Client: The target is kinesin light chain from Prymnesiophyceae: MGARVHALFGSGRYSEALNVAEQQMRLLKESYGVSHHEYATAMNNVATLYQALGRYKEAEPLLLEASRIQERTLGNDHPHTVASLSNLATVYEAMGESARAAAMQKLVKEMKVTWEKKQKAASKGRR

The starting nanobody is: QVQLQESGGGLVQAGGSLRLSCAASERLDSDYSVGWFRQAPGREREFLAQIDWWLGSTYYAESVKDRTTISRDNAKNTVYLEMNNLNADDTGIYFCAAIRFGKFPIPPLFAYWGQGTQVTVSS

Backbone model:
């Protein structure tokens, strides 16, 4: 799914990668609907390409919505949710919104700690 | 604040391998990702590989993934790049860079850059 996008992205062909990623995002929306983690992954990919093109205002709503879908489907502190919010923090930094970036960075750090504690608790609970 | 220093560059024969190191001046926490980039004269910086410090996930540029390995040594606070089967197109300055909180290797978003190390591939 993402192989063509990753190849174009890795070679710095961001506009071409964006066109392909947007097409894939539309197809996944039609196939899985707007409440599926595969759609959220596609939104994150499109948002990352907007970031590479300096189009931060377009990236922000995609990262926010992707994170909400991931929270509902995978969990609040799931690594995919963390990734979407981590990218959102960099979008806020790039837009000069230092207070929002710092708040997001703090949240991301807390989420990582919570995830690690849940993994340790799950291991102990099986005993 | 984080300072990065690359080492291991130099002259390499075509068909040979490069092994580069990137030492960080401070301990990297789970919020960091470290990437390797390169730049040939007159060209834009090209992403090669990235490793995330939290879970150790790696990303590779499609053009080099079959011959490239990124790894780390947490105790030495160091990231490594190995690339095999070198050719003349691999000549350039190789940079390591770090970003806090970002996941994808977007060069404008990397906050900490090394000074680079020259790799020259001879025929």
């Amino acid at each position: 799914m993402g192989a063509r996008v990753h190849a174009l992205f890795g070679s710095g062909r961001y506009s071409e990668a964006l066109n392909v990623a947007e097409q894939q995002m539309r197809l996944l929306k039609e196939s899985y609907g707007v409440s599926h983690h595969e759609y959220a992954t596609a939104m994150n990919n499109v948002a990352t390409l907007y970031q590479a093109l300096g189009r931060y205002k377009e990236a922000e709503p995609l990262l926010l919505e992707a994170s909400r879908i991931q929270e509902r489907t995978l969990g609040n502190d799931h690594p995919h949710t963390v990734a979407s919010l981590s990218n959102l923090a960099t979008v806020y930094e790039a837009m000069g919104e230092s207070a929002r970036a710092a708040a997001m960075q703090k949240l991301v750090k807390e989420m990582k700690v919570t995830w690690e504690k849940k993994q340790k608790a799950a291991s102990k609970g099986r005993r | 604040q984080v300072q990065l220093q690359e080492s291991g560059g130099g002259l390499v024969q075509a068909g040979g391998s490069l092994r580069l190191s990137c030492a960080a001046s401070e301990r990297l926490d789970s919020d960091y990702s470290v990437g390797w980039f390169r730049q040939a004269p007159g060209r834009e910086r090209e992403f090669l590989a990235q490793i995330d410090w939290w879970l150790g996930s790696t990303y590779y540029a499609e053009s080099v993934k079959d011959r490239t390995t990124i790894s780390r040594d947490n105790a030495k606070n160091t990231v490594y790049l190995e690339m095999n089967n070198l050719n003349a197109d691999d000549t350039g300055i190789y940079f390591c860079a770090a970003i806090r909180f970002g996941k994808f290797p977007i060069p404008p978003l990397f906050a900490y850059w090394g000074q680079g190390t020259q790799v020259t591939v001879s025929s």

Consultant: All structures, and all verdicts on whether binding rises, falls or holds, are computed rather than measured.

Client: What does R to A at position 100, in the binder's CDR3, do?

Consultant: Predicted binding is reduced. R100 sits near the target's K109, so removing its positive charge might seem helpful, yet the mutant cannot be placed reliably. The contacts don't explain why.

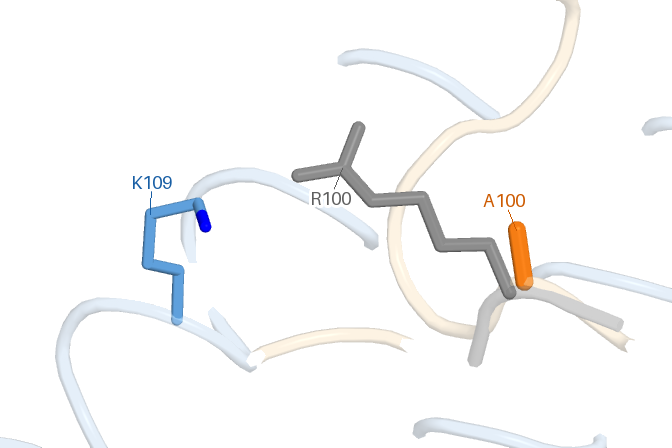
R to A at position 100 near target K109, with the old side chain gray, the new one orange and target residues blue. Only one of the repeated predictions is pictured each time, with dashes for its possible hydrogen bonds; the text goes by what most predictions agree on, which may be fewer bonds.

Client: And R to L at position 100 with P to M at position 105, both in CDR3?

Consultant: Predicted binding is greatly reduced, and the binder's placement is uncertain. P105 has no consistent target contact here, but proline's rigidity may shape the loop. Either replacement could be responsible.

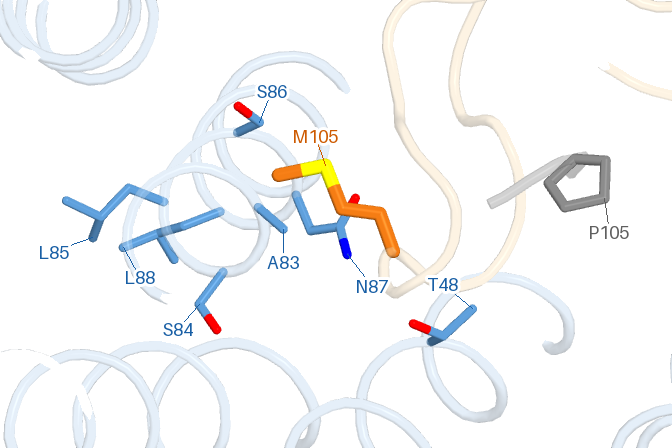
P to M at position 105, overlaid on the baseline pose near target T48, A83 and N87.

Client: What about S to D at position 30, in CDR1?

Consultant: This improves predicted binding and becomes the baseline. The backbone hydrogen bond to target K112 persists, and binder D31 now rests against target K109. Extra negative charge plausibly suits these lysines, despite the target's nearby E116.

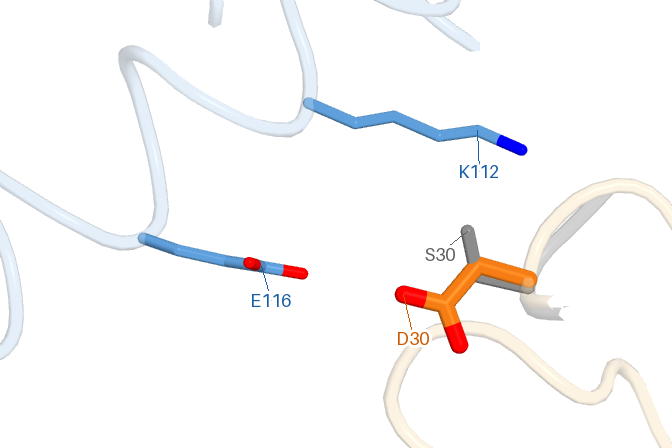
S to D at position 30, with target K112 and E116.

Client: How about L to F at position 55, in CDR2, with L to A at position 109, in CDR3?

Consultant: Predicted binding is sharply reduced. In the baseline, L55 lies against target P79 and L109 grazes target Q51; the mutant has no dependable pose. Added bulk at one site or lost hydrophobic surface at the other could be the cause.

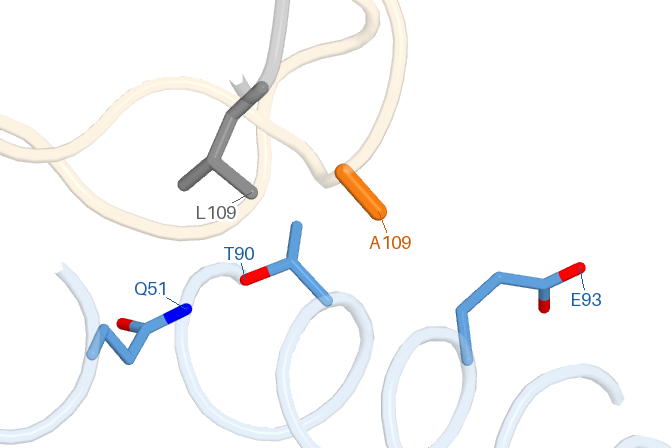
L to A at position 109, overlaid on the baseline pose near target Q51, T90 and E93.

Client: And D to S at position 30 with K to N at position 103, in CDR3?

Consultant: Predicted binding is essentially unchanged, so the baseline keeps D30 and K103. Like the lysine, N103 touches target A83 and hydrogen-bonds to N87, but it loses the S86 contact and puts no positive charge beside K112. That relief may offset giving up the binder's D30.

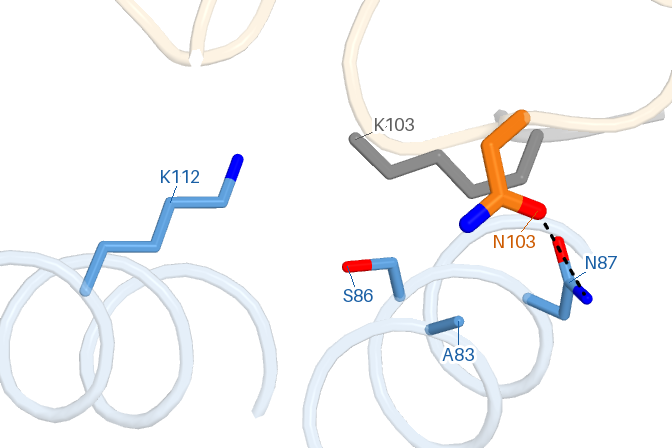
K to N at position 103, with target A83, S86, N87 and K112.

Client: What happens in CDR3 with F to T at position 101 and P to F at position 105?

Consultant: Predicted binding is greatly reduced. Baseline F101 covers target Q105 and V108, while P105 now meets target F9. The mutant finds no clear placement, perhaps because threonine offers less surface or the loop needs its proline.

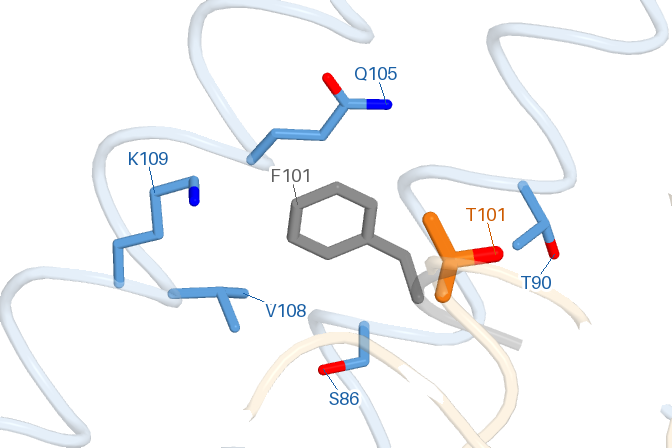
F to T at position 101, overlaid on the baseline pose near target Q105 and V108.

Client: In the same loop, G to A at position 102 with P to H at position 107?

Consultant: The pair reduces predicted binding. A102 meets target T90 and H107 meets target F9, where the old residues only skimmed the surface. However, binder D31, F101 and K103 lose packing against K109, V108 and A83, respectively, which may outweigh those gains.

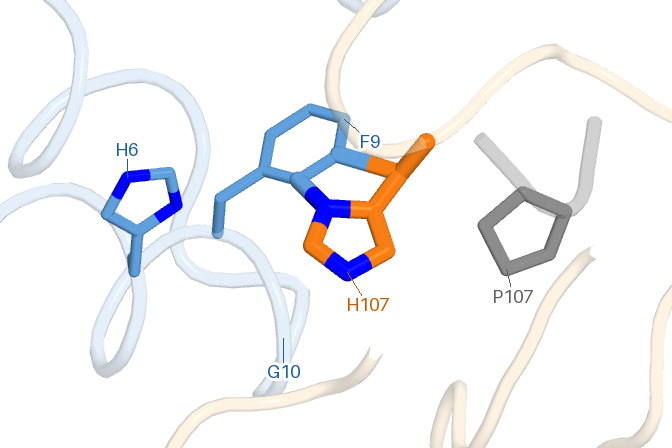
P to H at position 107, with target H6, F9 and G10.

Client: What of W to Y at position 54, in CDR2, with K to E at position 103?

Consultant: Predicted binding is much reduced, with no trustworthy pose. Baseline W54 nestles against target P79, V82, K112 and W115 and hydrogen-bonds to E116. The smaller tyrosine may not span that patch, though the glutamate could also contribute.

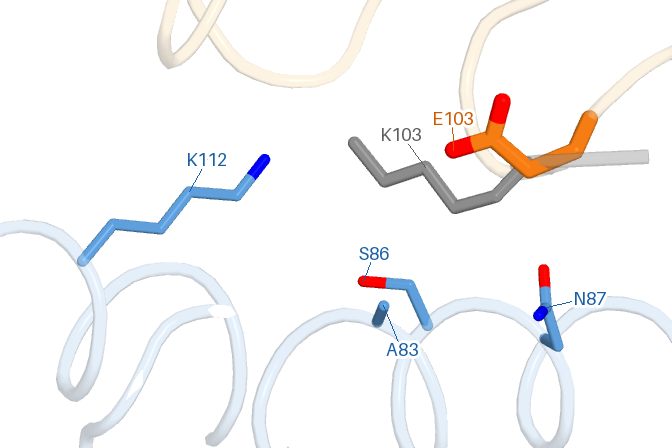
K to E at position 103, overlaid on the baseline pose near target A83, N87 and K112.

Client: And W to Y at position 54 with K to Q at position 103?

Consultant: Again predicted binding is greatly reduced and the placement uncertain. Neutral glutamine brings no rescue, so suspicion falls on the shared tyrosine, although neither mutant isolates it.

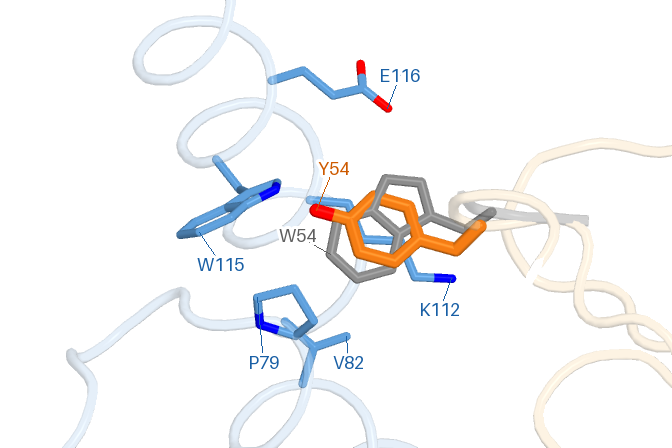
W to Y at position 54, overlaid on the baseline pose near target P79, V82, W115 and E116.

Client: How does K to G at position 103 fare with I to Y at position 106, also in CDR3?

Consultant: Predicted binding is improved, making this the baseline. G103 keeps the backbone hydrogen bond to target N87 without a charge beside K112. Whereas I106 touched target F9, T48 and A52, Y106 lies against T41, N44 and A83 and hydrogen-bonds to Q70. The binder shifts, bringing framework E44 and F47 onto target R13 and H6. Less repulsion and a ring with a polar tip may both help.

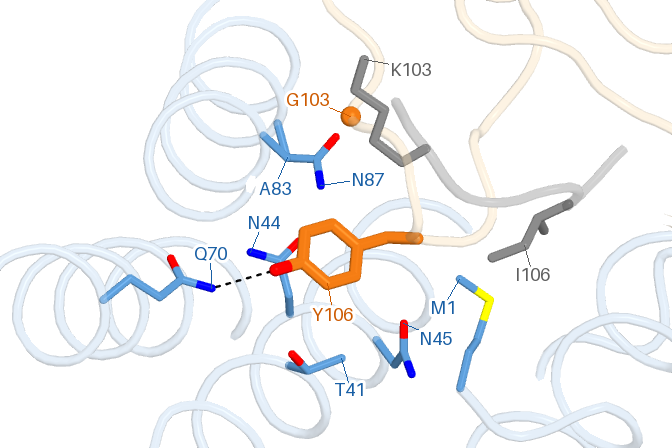
I to Y at position 106 and K to G at position 103, with target T41, N44, Q70 and N87.

Client: What about G to S at position 102 alone?

Consultant: That reduces predicted binding. Serine only brushes target S86 and N87, and neighbouring binder F101 loses its contact with V108, as in the alanine mutant. The loop may need glycine's small size or flexibility to seat F101.

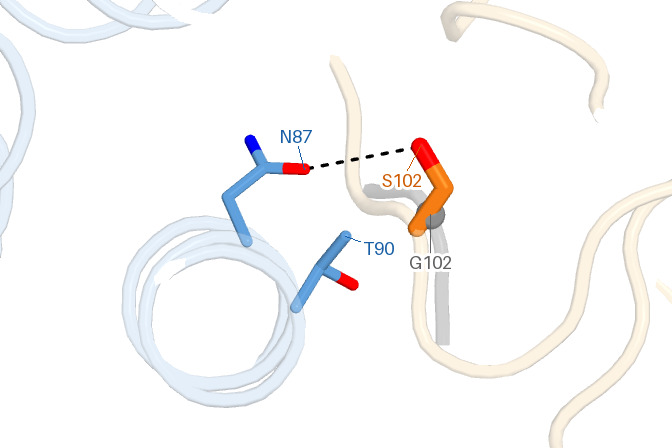
G to S at position 102, with target N87 and T90.

Client: And Y to R at position 59, in CDR2, with F to Y at position 101?

Consultant: Predicted binding is strongly reduced. Baseline Y59 leans on target H6, and F101 on Q105, V108 and K109; the mutant's pose is unresolved. Losing the ring at 59 or adding a hydroxyl at 101 might spoil that packing.

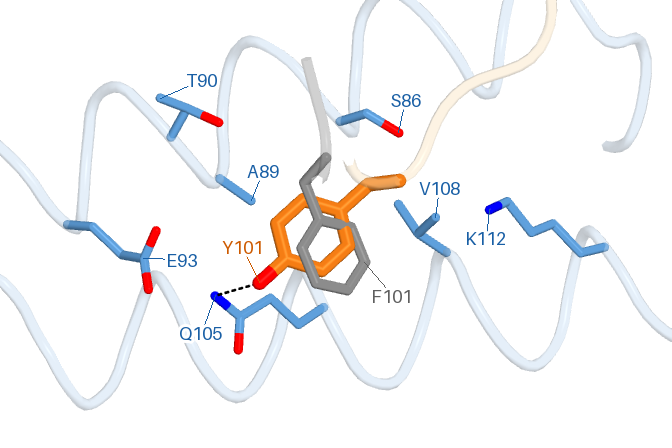
F to Y at position 101, with target T90, Q105 and V108.

Client: What follows from W to L at position 53, in CDR2, with A to K at position 111, in CDR3?

Consultant: Predicted binding is improved, and both replacements join the baseline. Neither old residue holds a target contact, nor does L53, while K111 just reaches target E93. Hydrogen bonds appear from the binder's R45 backbone to S11 and from Y106 to N44. Charge attraction may help, but the effect could be indirect.

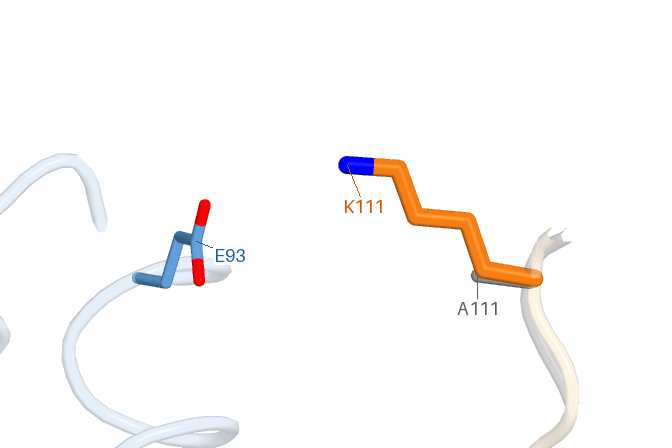
A to K at position 111, with target E93.

Client: What does W to L at position 54 do by itself?

Consultant: It greatly reduces predicted binding. Leucine touches target K109 and K112 but abandons P79, V82, W115 and E116. The binder moves, and its D30 and D31 lose their bonds to K112, although D52 gains a salt bridge there. Tryptophan's broad ring and hydrogen-bond donor seem to anchor the pose.

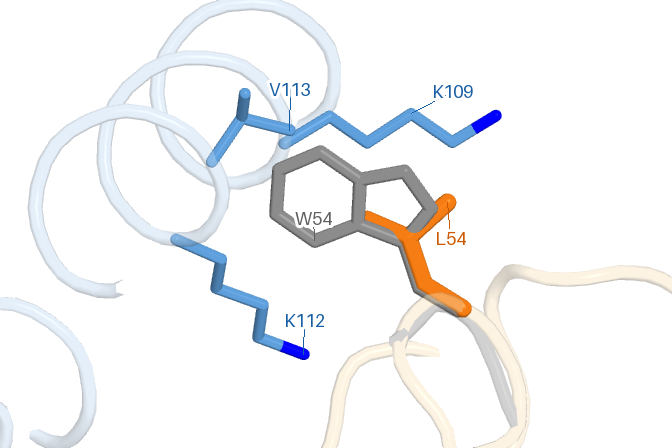
W to L at position 54, with target K109, K112 and V113.

Client: And in CDR2, Q to K at position 50 with Y to H at position 59?

Consultant: Predicted binding is sharply reduced. Q50 hydrogen-bonds to target H6 and Y59 rests against it, but neither new residue keeps a stable contact. The pose changes, and framework contacts with target G10, S11 and R13 vanish. New packing by binder F104 apparently cannot compensate.

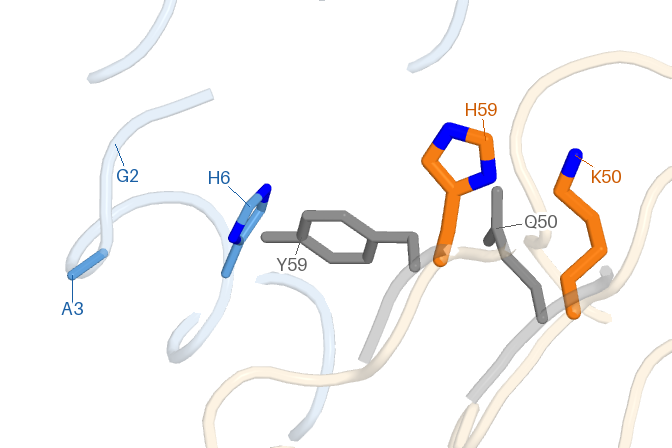
Q to K at position 50 and Y to H at position 59, with target G2, A3 and H6.

Client: How about R to Q at position 100 with F to Q at position 101?

Consultant: Predicted binding is reduced by a wide margin. Q100 avoids the like charge of target K109 but hardly reaches T90. Q101 trades packing against target Q105 and V108 for a hydrogen bond to N87, possibly a poor exchange, though the two replacements can't be separated.

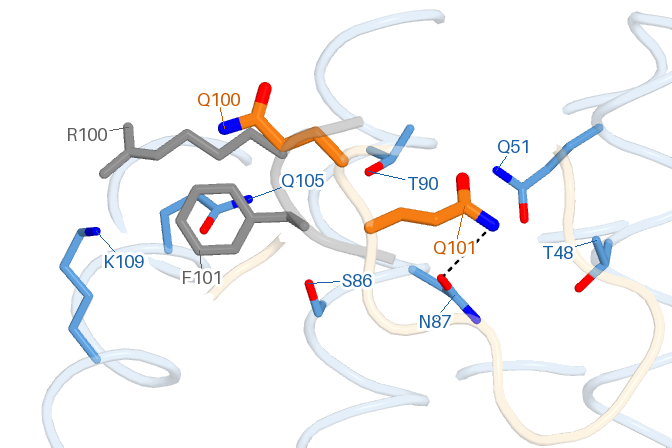
R to Q at position 100 and F to Q at position 101, with target N87, T90, Q105 and K109.

Client: And G to I at position 102?

Consultant: Predicted binding is greatly reduced. Isoleucine presses against target S86 and K112, the binder shifts, and its F101 leaves Q105 and V108 for N87. Every side chain tried here costs the V108 contact, suggesting that this position needs to stay glycine.

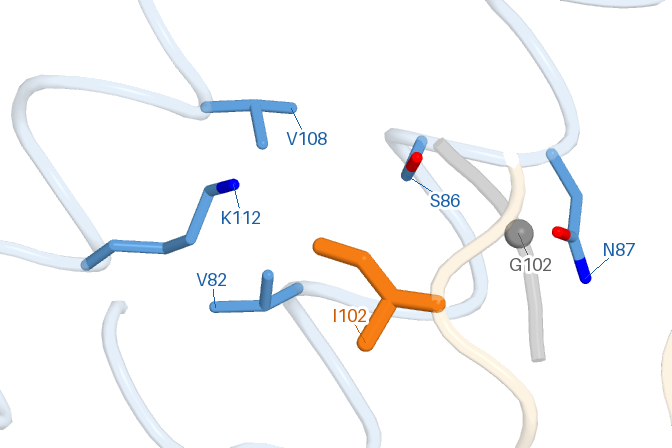
G to I at position 102, with target S86, N87, V108 and K112.

Client: Which design is best overall?

Consultant: The one carrying D30, L53, G103, Y106 and K111. Its predicted binding is greatly improved over the start, and its interface is modelled with confidence: QVQLQESGGGLVQAGGSLRLSCAASERLDDDYSVGWFRQAPGREREFLAQIDLWLGSTYYAESVKDRTTISRDNAKNTVYLEMNNLNADDTGIYFCAAIRFGGFPYPPLFKYWGQGTQVTVSS

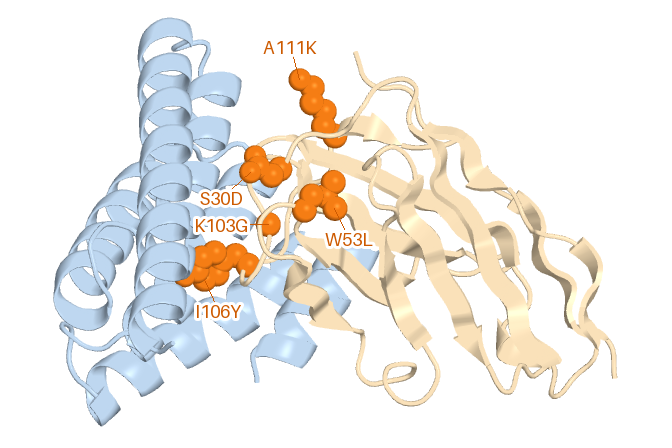
The final complex, with the target pale blue, the binder pale orange and side chains that differ from the start as orange spheres.

Client: So what does this target want from a binder?

Consultant: The predictions favor three aromatic anchors: W54 on the target's P79, V82 and W115 patch, F101 on Q105 and V108, and Y106 hydrogen-bonding to N44 and Q70. They also favor acidic residues at binder positions 30 and 31 near target K112, glycine at 102, and a backbone hydrogen bond from 103 to target N87, which needs no side chain. The binder's polar Q50 and aromatic Y59 hold target H6, beside framework contacts that include a salt bridge from E44 to target R13.

They disfavor shrinking W54 or adding a side chain at 102, and, on evidence from paired replacements only, disturbing F101, P105 or the partners of H6. R100 is best retained despite its like-charged neighbour, since every mutant lacking it has reduced predicted binding.